Designing a minibinder against YtfE

A tyrosine, with its broad ring and polar tip, stands out on the helical surface of the target, the bacterial iron-sulfur cluster repair protein YtfE. A 63-residue minibinder lies against this surface. All structures and binding effects described here are computed, and none is measured.

Target sequence: MPGPVEILMHEHRIIERALRALRGVCQRFEKGEAVPADVPVRLVEFIQTFADRCHHGKEEKHLFPALEERGVPRDGGPIGVMLYEHELGRGFVREMAEAASAYARGESAAAARFVNAAQQYMDLLAQHIYKEDNVLFQIAQSVLDAPAKTGLAEAFEREEAALGLGTHEQYETLAGELERAWAT

Starting binder: MKKTIKELVDAVMEIVERKKHEISKEHSGPYGIFWAFEENPDLSFEEQKELVEEVKKEMKKRQ

Co-folded model of the target and the binder:
């Protein structure tokens, strides 16, 4: 059974596949090219469900409180920074979602609005993932004991099950499909 | 005025040395690194990666 940090880092690799697809879609829009009407909507759905509700939910509901209990500061420390960046990212995703819906309806300026929000999201999230992988999760590995790691992994499984049977795996598959179709 | 990566590493290590007796050693490096990120919002992604790697190297030297 993988530990909680290994679970979250694996999910970062999946999110990065979707980000590569997102960048490829943005590059096509920048060239004046179209994509199928549902592609921006599918990218937003992946982000809102897999990256935000599930992945960041695991962090906010379970990992960060466990780290705070073990002396990792929220204010003036890494947890506050991560929480702030989660909220900033949610803002960009709301803009992406609105633009994706407009694009699916055929609105002429929607692609440009999507690119603008998506580029800010991609820049933010790449740096966010790096800081988690290379700094915060190293703290987590050092301060969490074996019972805490087991408890977190079990809580993460419950968060995945709450998405619905097989849903987490379906989004993993979707990320790969999107990457193969749209990454450059 | 933008600080060099070397100046930032020196500043982080000063924080690490001051804080290692107040917080665990596992926290002092990450504390200093995140402090530097917050104080220097104009760091590029490549500069952020360089800062992290240089701080890790310096901490290994000092054990």
């Amino acid at each position: 059974m993988p530990g909680p940090v290994e679970i979250l880092m694996h999910e970062h690799r999946i999110i990065e596949r979707a980000l590569r697809a997102l960048r490829g879609v943005c590059q096509r829009f920048e060239k004046g090219e179209a994509v199928p009407a549902d592609v921006p909507v599918r990218l937003v759905e992946f982000i809102q469900t897999f990256a935000d509700r599930c992945h960041h939910g695991k962090e906010e509901k379970h990992l960060f409180p466990a780290l705070e209990e073990r002396g990792v500061p929220r204010d003036g420390g890494p947890i506050g920074v991560m929480l702030y960046e989660h909220e900033l990212g949610r803002g960009f995703v709301r803009e992406m979602a609105e633009a994706a819906s407009a694009y699916a309806r055929g609105e002429s300026a929607a692609a440009a609005r999507f690119v603008n929000a998506a580029q800010q999201y991609m820049d933010l999230l790449a740096q966010h993932i790096y800081k988690e992988d290379n700094v915060l999760f190293q703290i987590a590995q050092s301060v969490l004991d074996a019972p805490a790691k087991t408890g977190l992994a079990e809580a993460f499984e419950r968060e995945e099950a709450a998405l619905g049977l097989g849903t987490h795996e379906q989004y993993e598959t979707l990320a790969g499909e999107l990457e193969r179709a749209w990454a450059t | 005025m933008k600080k060099t990566i070397k100046e930032l590493v020196d500043a982080v290590m000063e924080i690490v040395e001051r804080k290692k007796h107040e917080i665990s050693k596992e926290h002092s490096g990450p504390y200093g690194i995140f402090w530097a990120f917050e104080e220097n919002p104009d760091l590029s992604f490549e500069e952020q990666k360089e800062l992290v790697e240089e701080v890790k190297k310096e901490m290994k030297k000092r054990q």

That tyrosine is the target's Tyr130, and the binder's third helix meets it with Phe45, Lys49 and Val52. The binder's second helix covers a neighbouring patch that includes the target's Pro78, Val81, Val135 and Ile139. Each round alters the binder and is compared with the best design so far.

1. Would F45L strengthen the binder's predicted grip on the target? No, the modelled grip weakens. Phe45, on the third helix, rests against the target's Ala126, Gln127 and Tyr130, whereas the leucine variant cannot be placed reliably. A smaller, branched side chain may cover this surface less well than a flat ring. The starting design stays.

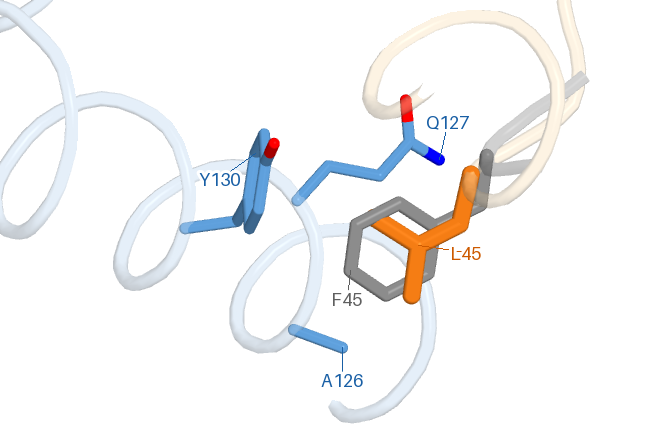
F45L beside the target's Ala126, Gln127 and Tyr130, with the old side chain gray, the new one orange and target residues blue. The close-ups each come from a single predicted structure, whose polar contacts are dashed; the text counts only contacts that most of the models share.

2. Sort Y31F+F37W, both on the second helix, into one of three bins: predicted stronger, weaker or unchanged. Essentially unchanged. Position 31 trades a faint touch on the target's Gly76 for one on Ile139, and the larger Trp37 extends from Lys131 to Tyr130 and Val135. The binder's His27 gains a hydrogen bond to Ser142 but leaves Gly71 and Val72, while its Lys56 loses one to Asn134's backbone. Gains and losses may cancel, and neither change is kept.

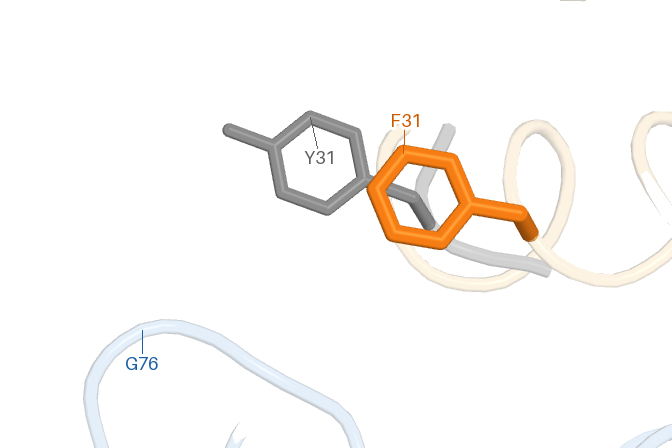
Y31F near the target's Gly76.

3. Would you expect E38N+F45Y to loosen the modelled hold? Yes, it is predicted to loosen. Glu38, on the second helix, lies against the target's Val81. Asparagine is shorter and uncharged, while tyrosine adds a hydroxyl to ring 45. With no trustworthy arrangement to inspect, either could be responsible, and both are dropped.

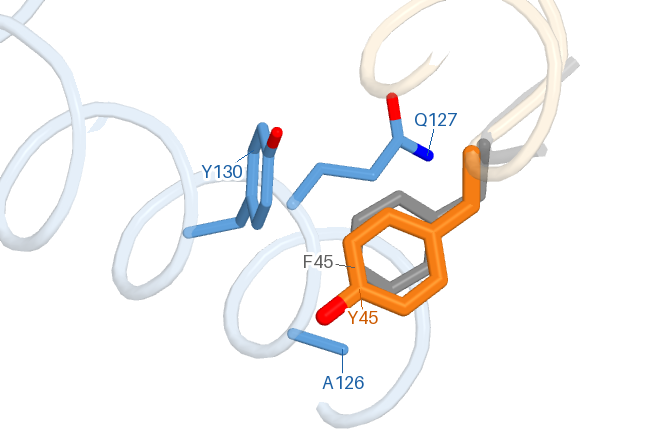
F45Y with the target's Ala126, Gln127 and Tyr130.

4. Assess whether E26K+F45Y damages predicted binding. It does; computed binding suffers badly. Glu26, on the second helix, only grazes the target's Ile139 and Ser142, and lysine reverses its charge. The variant's position is uncertain. Tyr45 recurs, hinting that its hydroxyl is unwelcome, but the charge reversal may contribute too. The pair is discarded.

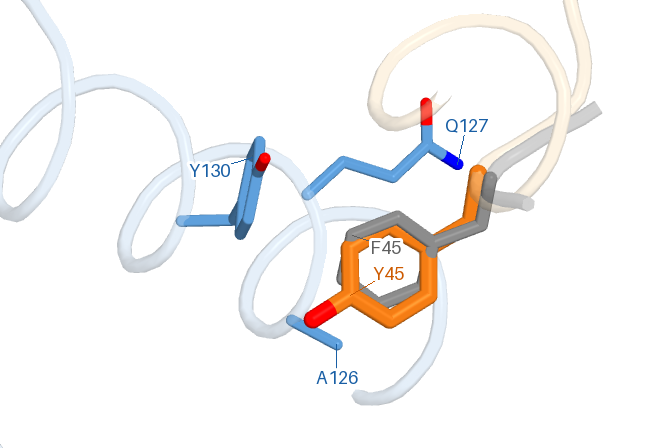
F45Y facing the target's Ala126, Gln127 and Tyr130.

5. Could you say whether the binder is predicted to attach better after F34Y+F37M? No, it attaches far less well in the model. Phe34 nestles among the target's Pro78, Val81, Met82, Lys131 and Val135, and Phe37 leans on Lys131. No convincing complex emerges. Burying a hydroxyl in a largely nonpolar site could be costly, as could swapping a ring for flexible methionine, and both phenylalanines stay.

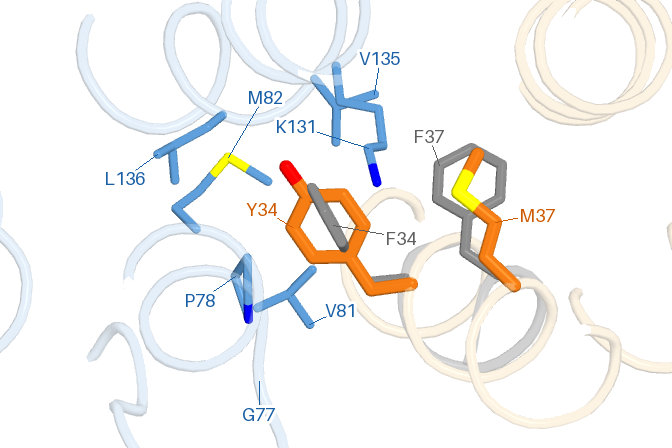
F34Y+F37M amid target residues including Pro78, Val81, Lys131 and Val135.

6. Would F37E+Q48T strengthen the predicted grip? No, the computed grip is weaker. Glutamate replaces the ring lying on the target's Lys131, and threonine shortens the third-helix side chain that hydrogen-bonds to Gln127. An acid beside a lysine looks attractive, but it sacrifices nonpolar surface. The variant has no dependable fit to separate these effects and is set aside.

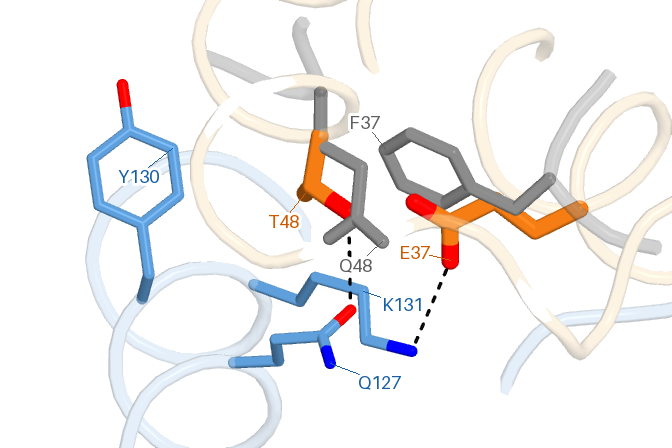
F37E+Q48T near the target's Gln127, Tyr130 and Lys131.

7. Does E38D+F45Y belong with predicted stronger binding, weaker binding or no change? Weaker predicted binding. Aspartate keeps the charge at 38 but has less reach toward the target's Val81, and the placement is again unresolved. Tyr45 has now fared poorly with three different partners, which casts suspicion on it without isolating it. Nothing carries forward.

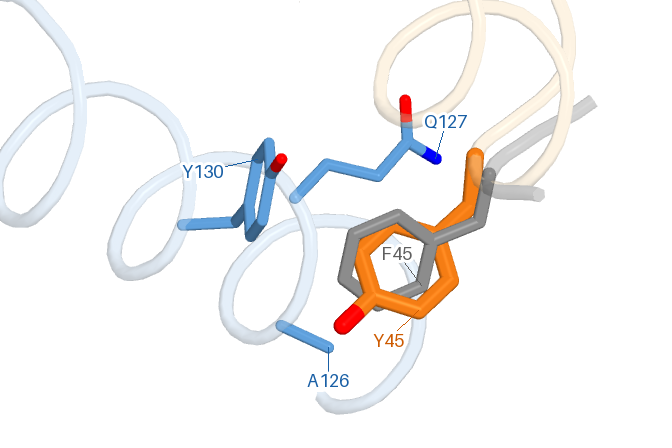
F45Y against the target's Ala126, Gln127 and Tyr130.

8. Would you expect F34N+F45V to loosen the computed hold? Yes, it is predicted to loosen greatly. Small, polar asparagine replaces the ring by the target's Pro78 and Val81, and short valine replaces the ring by Tyr130. Both helices probably lose packing at once, though the model offers no firm arrangement. The starting design remains.

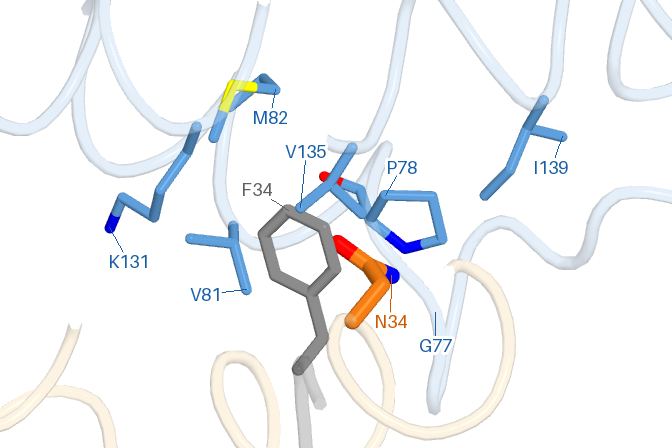
F34N among target residues including Pro78, Val81, Met82 and Val135.

9. Assess whether S24K+P30L damages modelled binding. It doesn't; predicted binding improves. In a loop, Lys24 just reaches the target's Ser142, where serine had no steady contact. On the second helix, Leu30 keeps proline's contacts with Val135 and Ile139. The binder's Tyr31 settles onto Pro78 and Ile139, and its His27 shifts from Gly71 and Val72 to Ser142. Leucine may suit the greasy patch and the helix better, but the credit belongs to the pair, which becomes the best design so far.

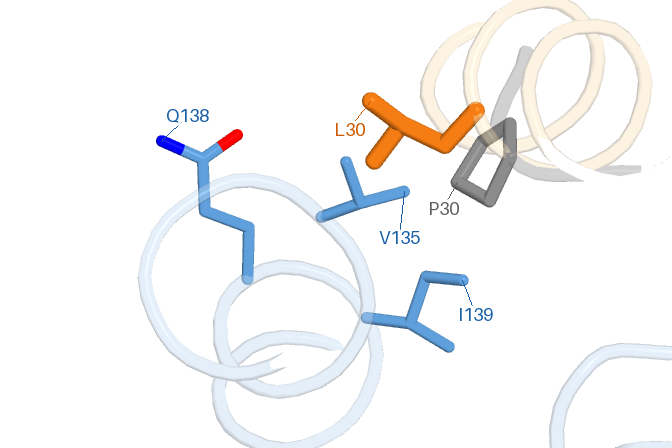
P30L beside the target's Val135, Gln138 and Ile139.

10. Could you say whether L8K is predicted to make the binder attach better? Yes, it attaches far better in the model. Position 8, on the first helix, has no steady target contact before or after. Elsewhere, the binder's Ile33 gains Val135, Phe34 trades Met82 for Gly77, and Phe37 reaches Gln127, while Tyr31 leaves Pro73 and Gln48 loses its hydrogen bond to Gln127. The effect seems indirect, perhaps through how the binder's helices sit together, and the contacts do not explain its size. Lys8 is kept.

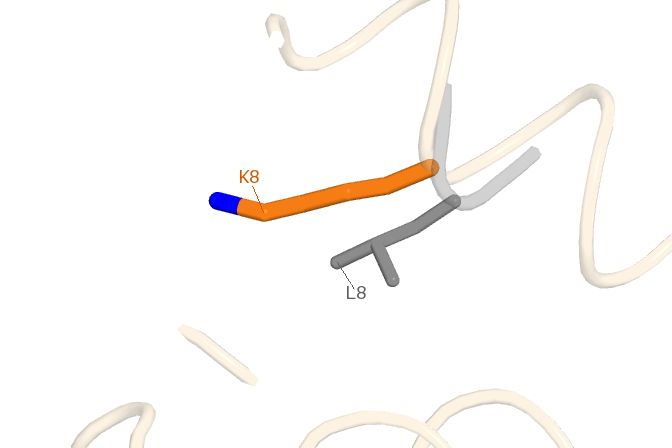
L8K, with the old binder laid onto the new pose and no target residue close enough to draw.

11. Would Y31V+E38Q strengthen the modelled grip? No, the predicted grip weakens. Val31 keeps the target's Pro78 and gains Pro73 but loses Ile139. In the best design so far, Glu38 forms a salt bridge with Lys131 while sitting near the like-charged Glu85; glutamine gives up both and stays on Val81. The binder's Leu30, Ile33 and Phe37 also lose contacts, which gains at His27, Phe34 and Gln48 apparently fail to offset. Both changes are dropped.

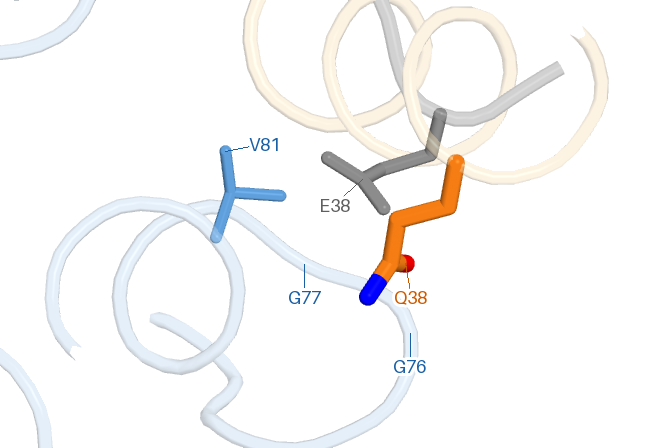
E38Q near the target's Gly76, Gly77 and Val81, with the old binder laid onto the new pose.

12. Sort E26M+F45V by predicted binding: stronger, weaker or unchanged. Much weaker, as computed. Glu26 merely brushes the target's Ser142, whereas Phe45 covers Ala126, Gln127 and Tyr130. Shrinking the ring therefore seems the likelier cause, although the variant cannot be positioned with confidence and neither change is isolated. It is not kept.

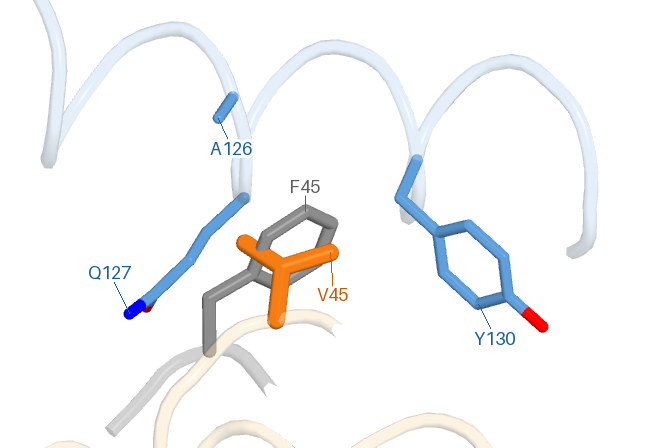
F45V by the target's Ala126, Gln127 and Tyr130.

13. Would you expect R18K+Q48L to loosen the predicted hold? No, the modelled hold tightens. Position 18, on the first helix, stays clear of the target, and Leu48 skims Gln127 just as glutamine did. The contacts do not account for the gain, though leucine's liking for helices could help. This pair joins the best design so far.

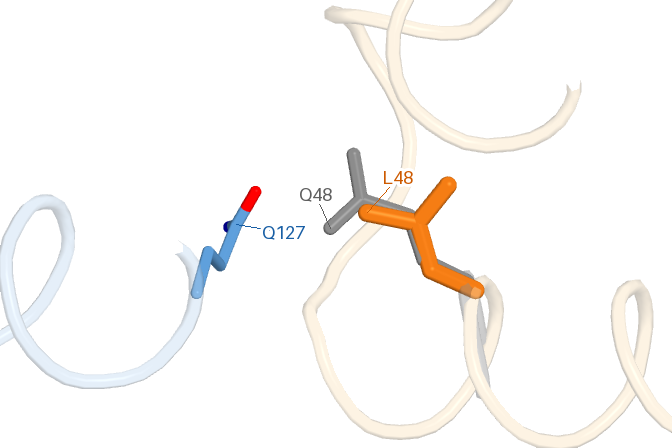
Q48L next to the target's Gln127.

14. Assess whether Y31V+F34S damages computed binding. It does; predicted binding suffers severely. Tyr31 spans the target's Pro78 and Ile139, while Phe34 fills the space among Gly77, Pro78, Val81 and Val135. Valine and serine are probably too small to cover this patch, and no reliable complex results. Both rings are retained.

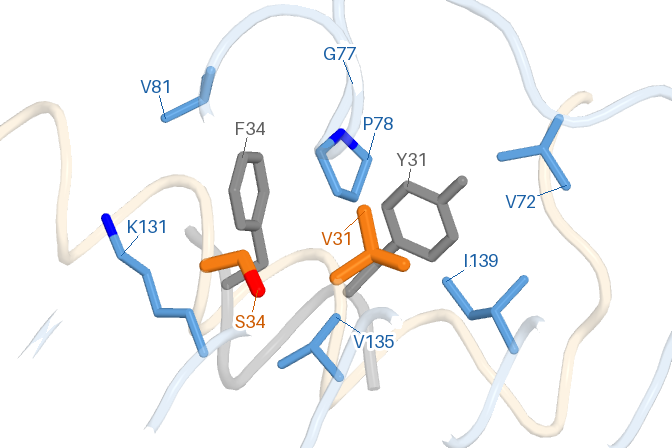
Y31V+F34S near target residues including Pro78, Val81, Val135 and Ile139, with the variant laid onto the earlier design's pose.

15. Could you say whether the modelled binder attaches better after F34G+K49V? No, it is predicted to attach far less well. Glycine removes the side chain at 34 and tends to destabilize helices, while valine shortens the chain that lies along the target's Tyr130. The variant's placement is unclear, but the result matches every other pair that replaced Phe34. It is discarded.

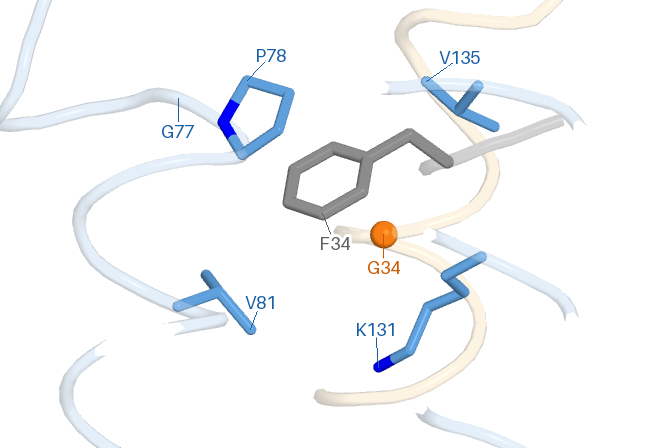
F34G by target residues including Pro78, Val81 and Val135, with the variant laid onto the earlier design's pose.

16. Would E38Q+F45L strengthen the computed grip? No, predicted binding stays roughly where it was. Gln38 remains on the target's Val81, turns the Lys131 salt bridge into a hydrogen bond and removes the like charge near Glu85. Leu45 keeps Ala126, Gln127 and Tyr130, and the binder's Leu48 now rests on Gln127. The preserved contacts may explain the tie, and the pair is not adopted.

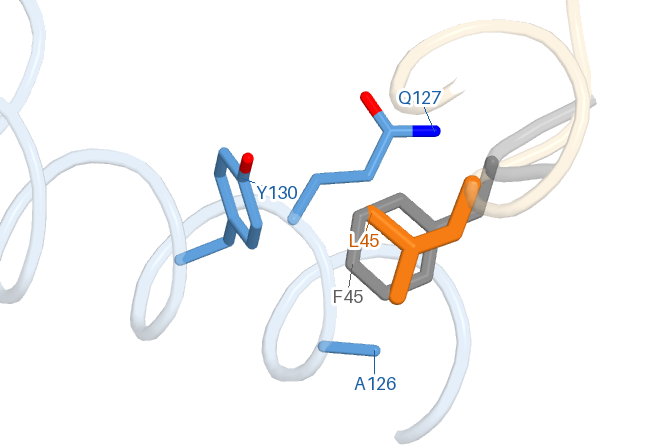
F45L alongside the target's Ala126, Gln127 and Tyr130.

17. Is F45L alone now predicted to give stronger binding, weaker binding or no change? Far weaker predicted binding. Leu45 holds the target's Gln127 and Tyr130 but loses Ala126, while the backbone of the binder's Leu43 gains a hydrogen bond to Gln127. Leucine seems a less dependable fit than phenylalanine. Gln38 apparently compensated in round 16, though the contacts do not show how. Phe45 stays.

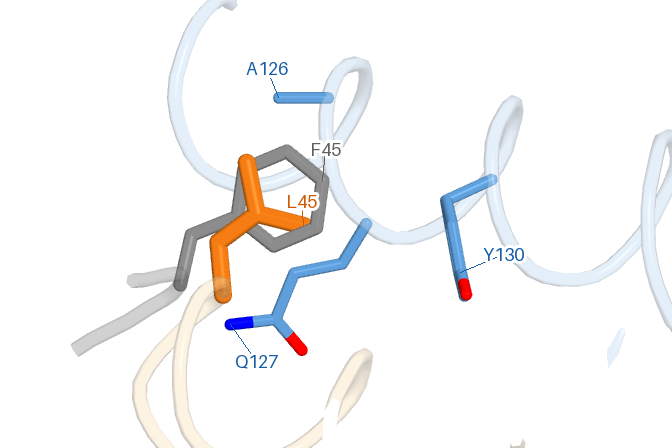
F45L shown with the target's Ala126, Gln127 and Tyr130.

18. Would you expect V12I+S44P to loosen the modelled hold? No, the predicted hold is about the same. Position 12 lies in the first helix and position 44 in a loop, and neither touches the target steadily before or after. The added bulk and stiffer loop seem tolerated, but neither change is kept.

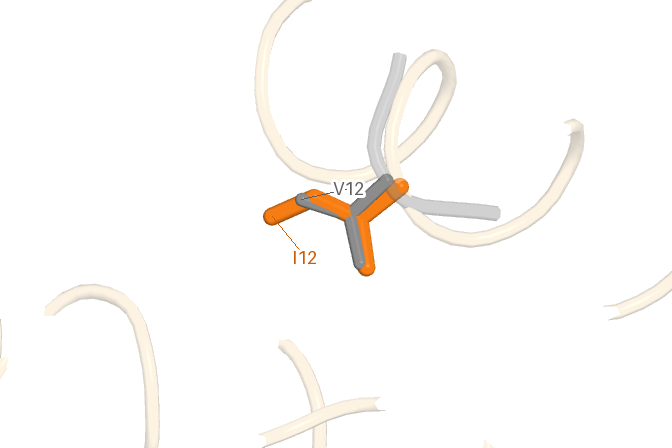
V12I, with no target residue near enough to draw.

The best design overall comes from round 13. It carries L8K+R18K+S24K+P30L+Q48L, has a confidently modelled interface and is predicted to bind far better than the start.

Final binder: MKKTIKEKVDAVMEIVEKKKHEIKKEHSGLYGIFWAFEENPDLSFEELKELVEEVKKEMKKRQ

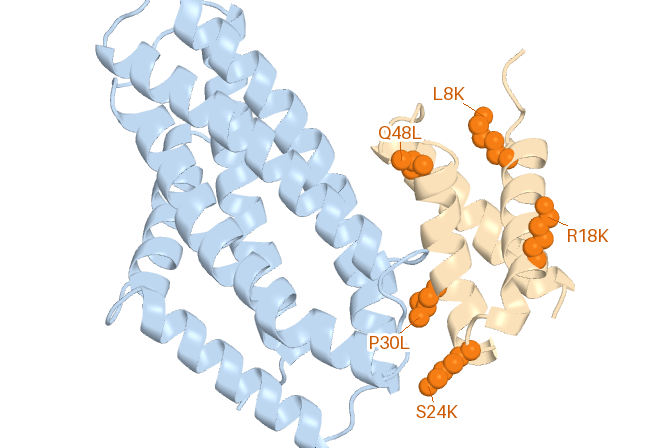
The final complex, with the target pale blue, the binder pale orange and side chains that differ from the start as orange spheres.

The predictions favor two aromatic anchors on the binder: Phe34 among the target's Gly77, Pro78, Val81 and Val135, and Phe45 against Ala126, Gln127 and Tyr130. The case for Phe45 rests partly on single changes, while that for Phe34 comes only from pairs.

Around these anchors, the favored design has nonpolar Leu30 and Ile33 on the target's Val135, Tyr31 across Pro78 and Ile139, and a ring at 37 along Lys131. The binder's His27 hydrogen-bonds to Ser142, and its long Lys49 lies on Tyr130. Position 38 appears to suit a long polar side chain that reaches Val81 and pairs with Lys131. Away from the interface, lysine at 8 is strongly preferred to leucine.

The predictions argue against small or polar replacements at 34, against shrinking 31 or 45, and against adding a hydroxyl to either anchor. Leucine at 45 holds its own only alongside Gln38.